# Side-chain substitutions in a minibinder against a LigA domain protein

An isoleucine marks this site, lying on a target helix where two helices of the binder close around it. The target is an extradiol ring-cleavage dioxygenase LigAB LigA subunit domain-containing protein from Chloroflexota, possibly just one domain of it, and the binder is a 92-residue minibinder.

Target sequence: MSHQALQAIIGMAIVDREFRQALLSSSEEAVAGFDLAPEEFQAVTAIKAETFEEFAGELHKWIVSTNGRGKRSPLVSPAKGLRYSFA

Starting binder: SLKERLKQILGALGAAIKLLEKYLDKEKARKFLSEIKKEAINAETFEEFREIFERKVDEFIESQPDLSPEIKEKIYEAADLIIGWAKFIFNN

In silico complex, binder last:
């Protein structure tokens, strides 16, 4: 599984401060425009991370673990966050 | 493995470069990614990774004199985030 949409999300987060903050605070809305498989969407939105570095590390762990099987973790409630539009 | 975990950084760098591609020299960007793949991904310590990565970022920016200050800032900020991510990888 290539996870190209997940890589695009991380790439956007490293170049765009507003998207990065939205990803950490309101991930469901931040990633809505990306072509995520259902299991990818659930993995991204389940990550509970306070920093980009932690978010990226947790997502990486999920990607590696899916070589065997997918897994849902339910425990991030992102607060309201800024909406980004890429200029 | 550590090497596999560091490879995720390559995917994200490629995606970031694609988002900025209209501002970047295509051949310099390809060279940068190739050098990170050959040199930084094989680092055995975080400090080795950081030293290599920072040097390659500086070379990448210096090789493109037409970059606007705004684009340079985005690249440097992205580099700092990648270094922090790598630090997380080496510590976990």
């Amino acid at each position: 599984m290539s996870h190209q949409a997940l890589q695009a999300i991380i790439g956007m987060a490293i170049v765009d401060r507003e998207f990065r903050q939205a990803l950490l605070s309101s991930s469901e809305e931040a990633v809505a425009g990306f072509d995520l498989a259902p299991e990818e969407f659930q993995a991204v939105t389940a990550i509970k991370a306070e920093t980009f570095e932690e978010f990226a590390g947790e997502l990486h762990k999920w990607i590696v673990s899916t070589n065997g099987r997918g897994k849902r973790s339910p425990l991030v409630s992102p607060a309201k966050g800024l909406r980004y539009s890429f200029a | 493995s550590l090497k596999e975990r560091l490879k995720q950084i390559l995917g994200a760098l490629g995606a970031a470069i694609k988002l900025l591609e209209k501002y970047l020299d295509k051949e310099k960007a390809r060279k940068f990614l190739s050098e990170i793949k050959k040199e930084a991904i094989n680092a055995e310590t975080f400090e080795e990774f950081r030293e290599i990565f920072e040097r390659k970022v500086d070379e990448f920016i210096e090789s493109q004199p037409d970059l606007s200050p705004e684009i340079k800032e985005k690249i440097y900020e992205a580099a700092d985030l990648i270094i922090g991510w790598a630090k997380f990888i080496f510590n976990n």

Every structure and change in binding described here is computed by a prediction model, not measured. Each variant is compared with the template, the best design up to that point. Substitutions are always in the binder, and target residues are labelled as such.

## The surface around target H60 and G57

The first variant combines Q8E and A15G in helix 1. Q8 lies against target H60 and I63, while A15 grazes target Q7, A8 and G11. The predicted effect on affinity is detrimental. E8 keeps the same neighbours, G15 has no stable contact, and binder L19 reaches target V15. A charge beside the nonpolar target I63 may be costly, as may a helix-loosening glycine.

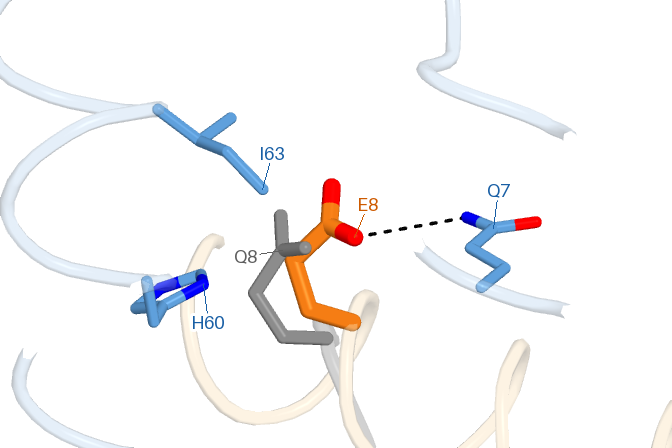
Q8E with target Q7, H60 and I63, the old side chain in gray, the new in orange and target residues in blue. Only one of the repeated predictions is pictured each time, with dashes for its possible hydrogen bonds; a bond that most other predictions lack is treated as absent in the text.

A78K and W85H alter helix 4, where A78 touches target I14 and W85 rests on target I10, F52 and A56. Owing to this pair, the complex is predicted to weaken greatly. The model cannot place the binder with confidence, so no new contacts can be described. Both substitutions bring polar groups to a hydrophobic surface, and either could be responsible.

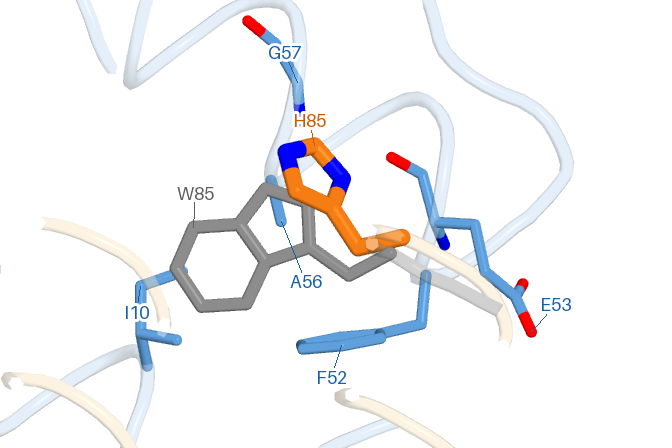
W85H, with the variant laid onto the earlier design's pose, beside target I10, F52, E53, A56 and G57.

Q8F and F88Y change the glutamine next to target H60 and I63 and the helix 4 phenylalanine over target E54 and G57. The model estimates that they boost binding, and both enter the template. F8 extends its reach to target L6, Q7 and I10, and Y88 adds a hydrogen bond to target E58. Binder R5 and I9 also gain contacts with target H60. Broader nonpolar packing and the new hydroxyl could each contribute.

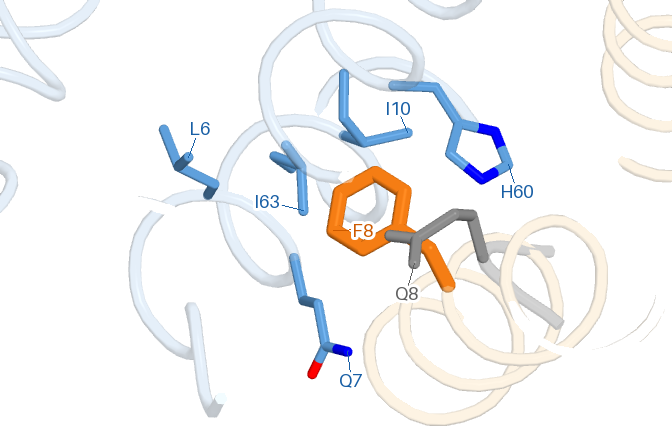
Q8F with target L6, Q7, I10, H60 and I63.

Y88H replaces that tyrosine, which covers target E54, G57 and E58 and hydrogen-bonds to E58. In the model it lowers affinity, so Y88 stays. H88 touches only target G57, and binder I9 and W85 no longer pack against target H60. The smaller ring probably cannot span the same surface.

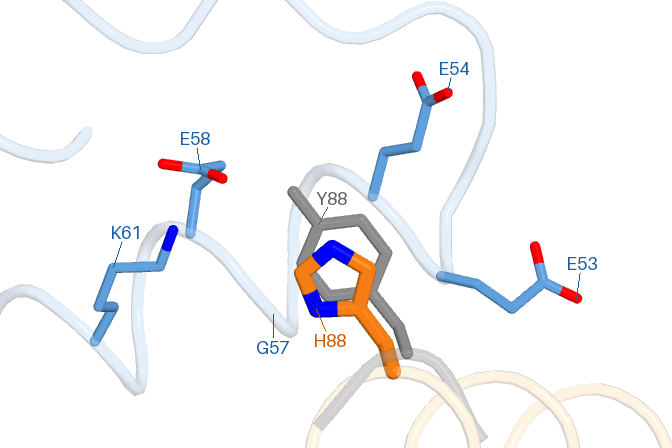
Y88H with target E53, E54, G57, E58 and K61.

## Along the target helix from Q7 to V15

L19P changes a helix 1 leucine that sits on target M12 and V15. According to the prediction, the variant binds less well than the template. P19 retains only target V15, and binder F8, I9 and W85 each lose a contact. Proline is shorter and lacks the backbone NH that a helix uses for hydrogen bonding, which may explain why the effect spreads.

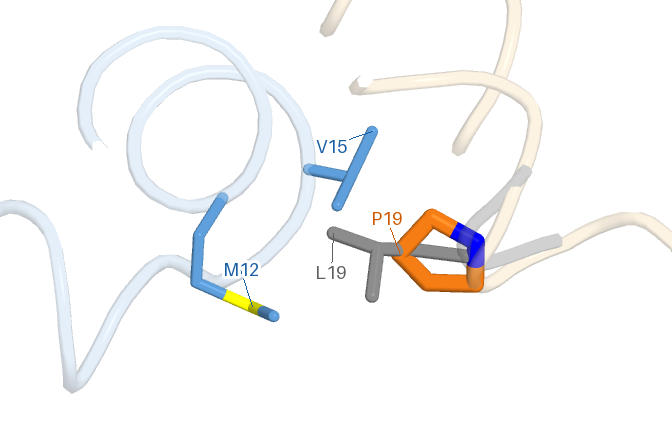
L19P, with the old binder laid onto the new pose, beside target M12 and V15.

A78I enlarges an alanine that, in this template, only brushes target I14. After the substitution, the binder is expected to show a loss in affinity. I78 does pack against target I14, but binder W85 loses target F52 and binder I9 loses target H60. The extra bulk may shift the binder, buying local contact at the expense of the wider fit.

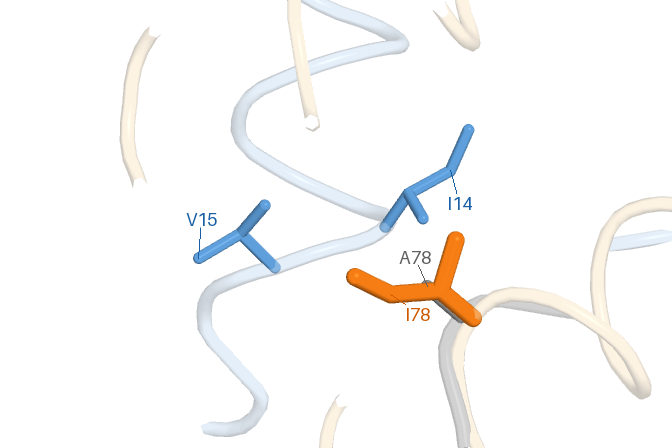
A78I with target I14 and V15.

G11S and I89T come together. G11 in helix 1 lies at the edge of contact with target Q7, and I89 in helix 4 leans on target G57 and H60. The computed effect on affinity is unfavourable. S11 remains marginal, T89 makes no lasting contact, and binder R5 and I9 lose interactions with target H60. Lost isoleucine packing is a plausible cause, although the serine is not tested alone.

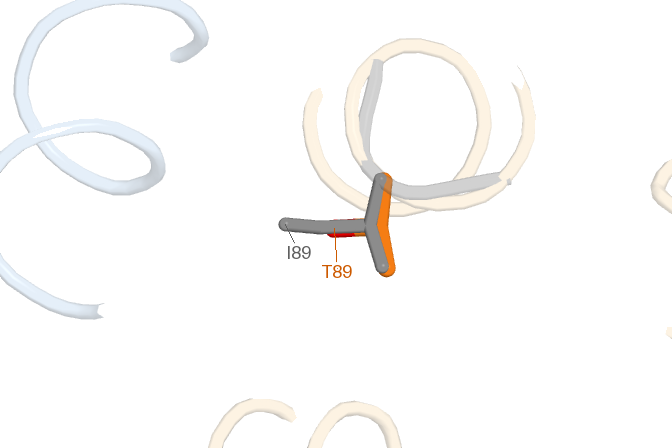
I89T, with the old binder laid onto the new pose and no target residue close enough to be drawn.

A12W replaces a small helix 1 residue resting on target I10. With this substitution, the modelled complex weakens sharply. W12 touches target L6, Q7, I10 and I63, and binder E73 gains a salt bridge to target R17. However, binder F8 loses target L6 and Q7, so the indole appears to crowd its neighbour. A wider set of contacts need not mean a better fit.

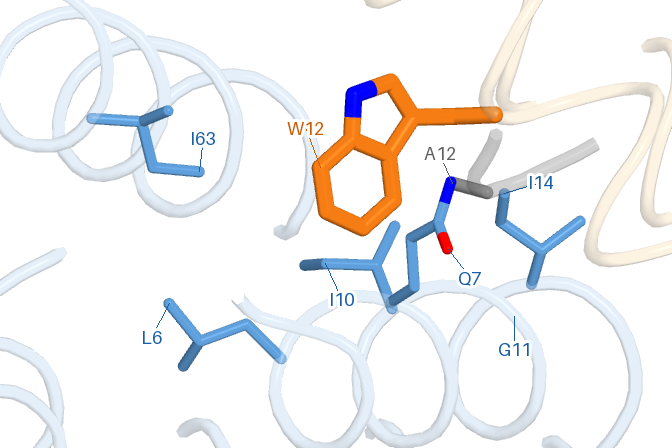
A12W with target L6, Q7, I10, G11, I14 and I63.

## Around target F52 and away from it

G11Y and W85Q change the glycine near target Q7 and the tryptophan of helix 4. In this template W85 packs against target I10, F52, A56 and H60, hydrogen-bonding to H60 and the A56 backbone. The model estimates that the pair greatly diminishes binding. Y11 settles on target Q7, while Q85 touches target F52, E53 and A56 but gives up I10, H60 and the hydrogen bonds. Together with the W85H variant, this suggests a need for a large hydrophobic ring, though neither isolates position 85.

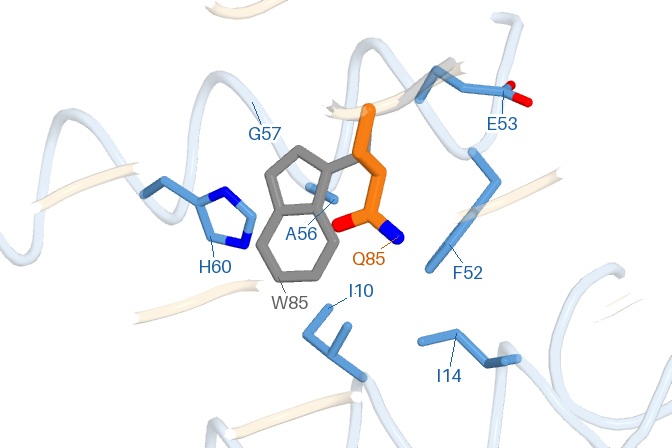
W85Q with target I10, I14, F52, E53, A56, G57 and H60.

L81F and G84L both add bulk to helix 4. L81 fits among target I14, R20 and F52, and G84 just reaches target E53. Their predicted result is a large drop in affinity. F81 loses target I14, L84 packs against target E53, and binder F8 loses target L6 and I10. The rigid ring may fit poorly, or the leucine may push the helix outward.

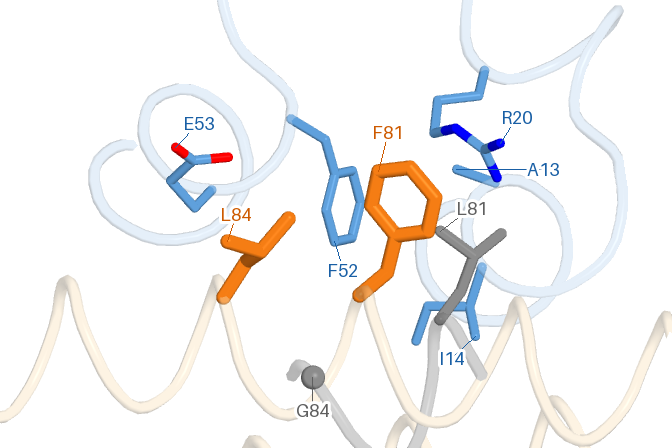
L81F and G84L with target A13, I14, R20, F52 and E53.

A16T modifies a helix 1 alanine lying on target G11 and I14. The variant is predicted to bind about as well as the template, which keeps A16. T16 exchanges target G11 for V15, while binder L19 picks up target G11 and binder R5 reaches target V64. A modestly larger side chain seems to be accommodated without net benefit.

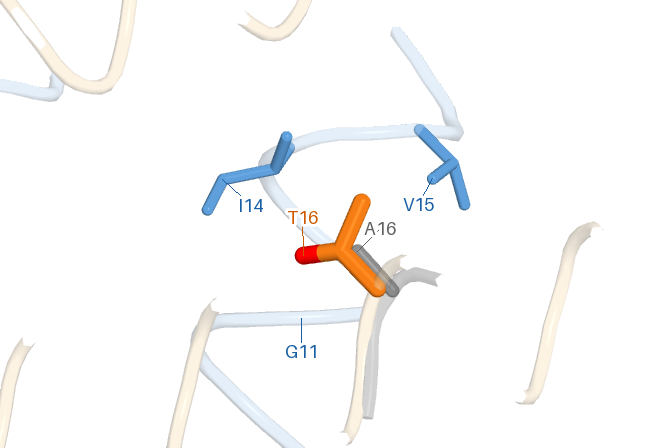
A16T with target G11, I14 and V15.

I36V shortens a helix 2 residue that has no regular contact with the target. The expected affinity is roughly on a par with the template, and I36 is retained. V36 also stays off the interface, as suits a conservative change with little effect.

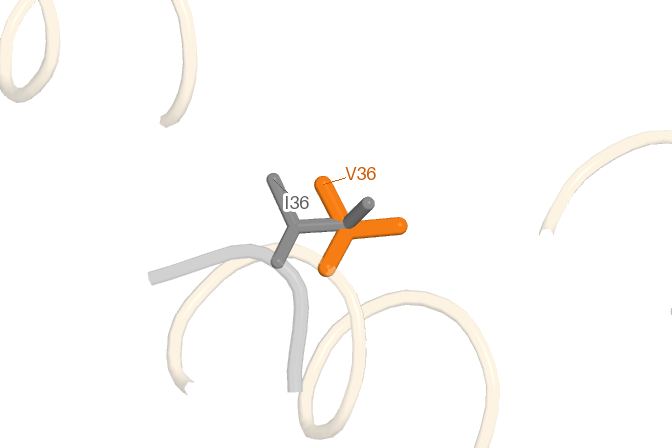
I36V, with no target residue close enough to be drawn.

G84H and W85F replace the glycine skirting target E53 and the tryptophan spanning target I10, F52, A56 and H60. Little or no effect on affinity is expected, and neither is carried forward. H84 stays peripheral. F85 packs against target I14, F52, E53 and A56 without the indole's hydrogen bonds, and several other contacts rearrange. Hydrophobic aromatic packing therefore seems to matter more here than those bonds.

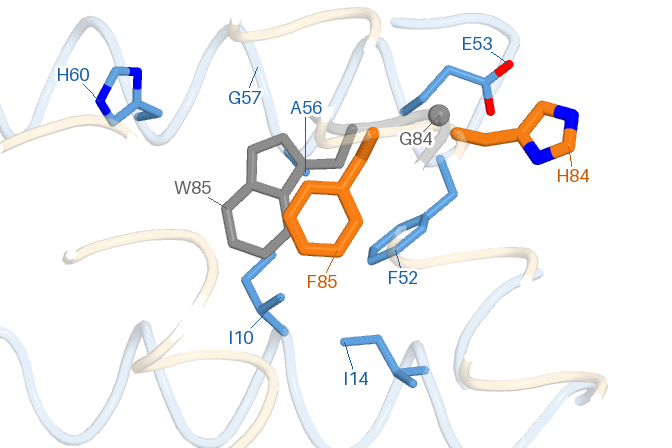
W85F and G84H with target I10, I14, F52, E53, A56, G57 and H60.

## Helix 4 against target I14

E77A and I82E alter a glutamate that forms salt bridges with target R17 and R20 and an isoleucine that contacts target I14. Owing to these substitutions, the complex is predicted to become much weaker. A77 loses the salt bridges, and E82 sets a carboxylate against the nonpolar target I14. Either change could be costly.

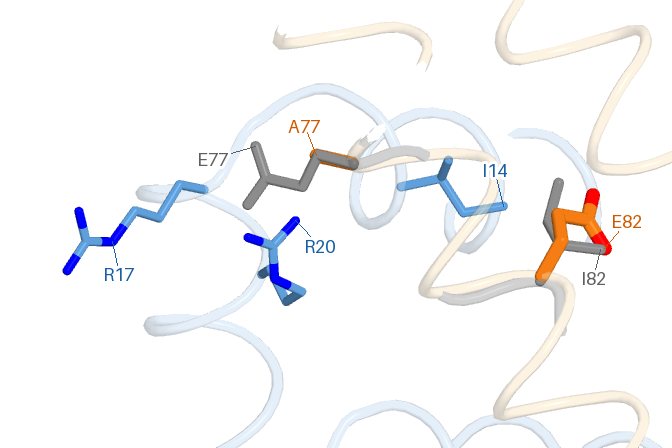
E77A and I82E with target I14, R17 and R20.

I82N changes the same isoleucine on target I14, this time alone. The model estimates a steep decline in binding. N82 makes only slight contact with target I14, and binder I9 and W85 lose their packing on target H60. Since even an uncharged polar residue fares badly, position 82 probably needs hydrophobic bulk, and I82E alone might account for the preceding result.

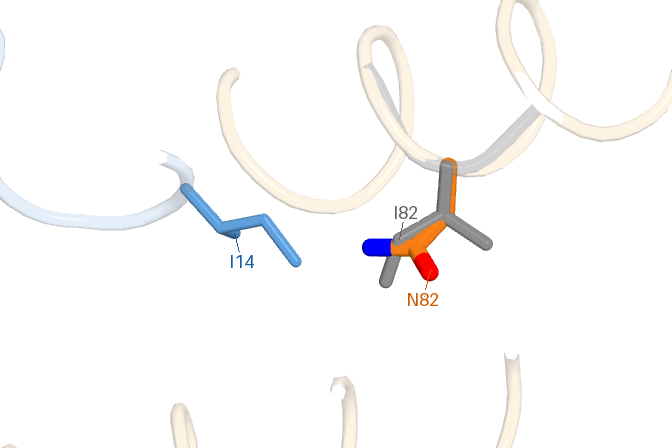
I82N with target I14.

L81I swaps the leucine among target I14, R20 and F52 for its isomer. In the prediction it raises affinity, and I81 joins the template. The immediate partners are unchanged, but binder W85 and Y88 gain target E53, and binder A12 forms a backbone hydrogen bond with target Q7. Binder F8 loses target L6 and I10, and R5 loses its backbone hydrogen bond to target H60. The different branching may reseat the binder, although these contacts do not clearly explain the gain.

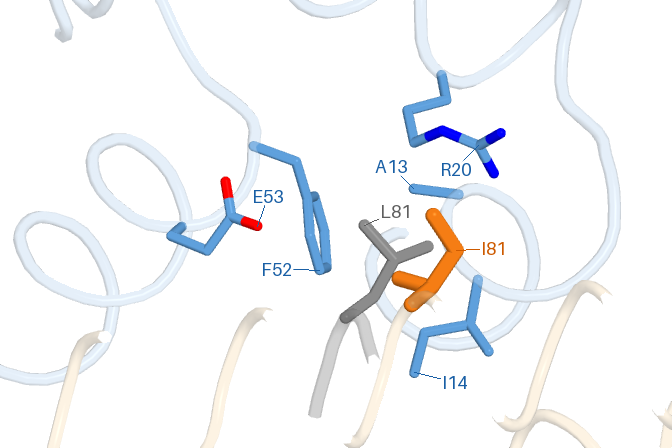
L81I with target A13, I14, R20, F52 and E53.

## Helix 1 beside target Q7 and V64

E4M and A12S change a glutamate that grazes target H60 and the alanine that packs against target I10 with a backbone hydrogen bond to target Q7. The variant is predicted to bind better than the template, and both are kept. M4 packs against target V64, while S12 holds target I10 and hydrogen-bonds to target Q7. Methionine offers a nonpolar partner for valine, and serine is polar yet far smaller than tryptophan. Their separate contributions are unknown.

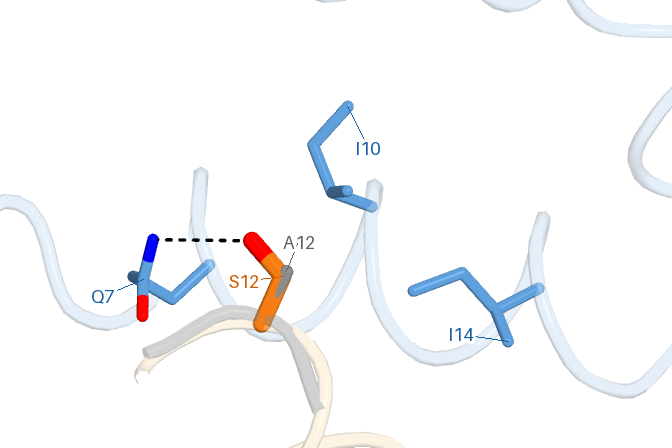
A12S with target Q7, I10 and I14.

## The assembled interface

The best design overall carries E4M, Q8F, A12S, L81I and F88Y. Its predicted binding is far better than that of the starting binder, and its interface is modelled with confidence.

Final binder: SLKMRLKFILGSLGAAIKLLEKYLDKEKARKFLSEIKKEAINAETFEEFREIFERKVDEFIESQPDLSPEIKEKIYEAADIIIGWAKYIFNN

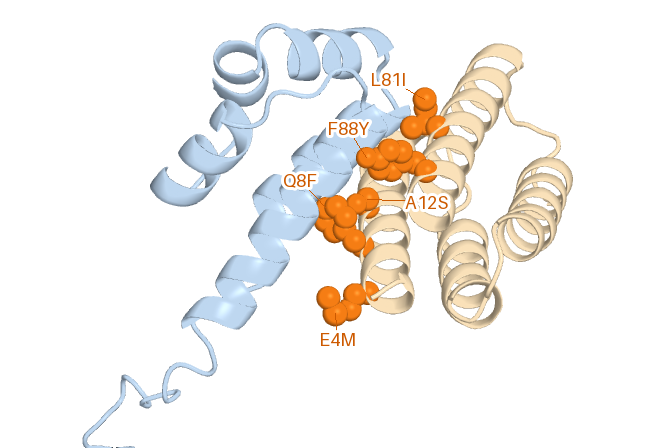
The whole final complex, with the target in pale blue, the binder in pale orange and side chains that differ from the start as orange spheres.

## What the target wants from a binder

The predictions favour a largely hydrophobic face across helices 1 and 4. Around target I14, they favour isoleucine at binder positions 81 and 82, alanine at 78, and alanine or threonine at 16. Position 85 suits tryptophan or phenylalanine over target F52 and A56. Tyrosine outperforms histidine at 88, where it ends up on target E53 and E54 without the earlier hydrogen bond to target E58.

In helix 1, the favoured design has leucine at 19 against target M12 and V15, a small residue at 12 beside target Q7 and I10, phenylalanine at 8 against target H60 and I63, and methionine at 4 on target V64.

The predictions argue against a polar residue at 82, added bulk at 78, tryptophan at 12 and proline at 19. Paired substitutions also cast doubt on polar residues at 85 and 89, glutamate at 8 and phenylalanine at 81.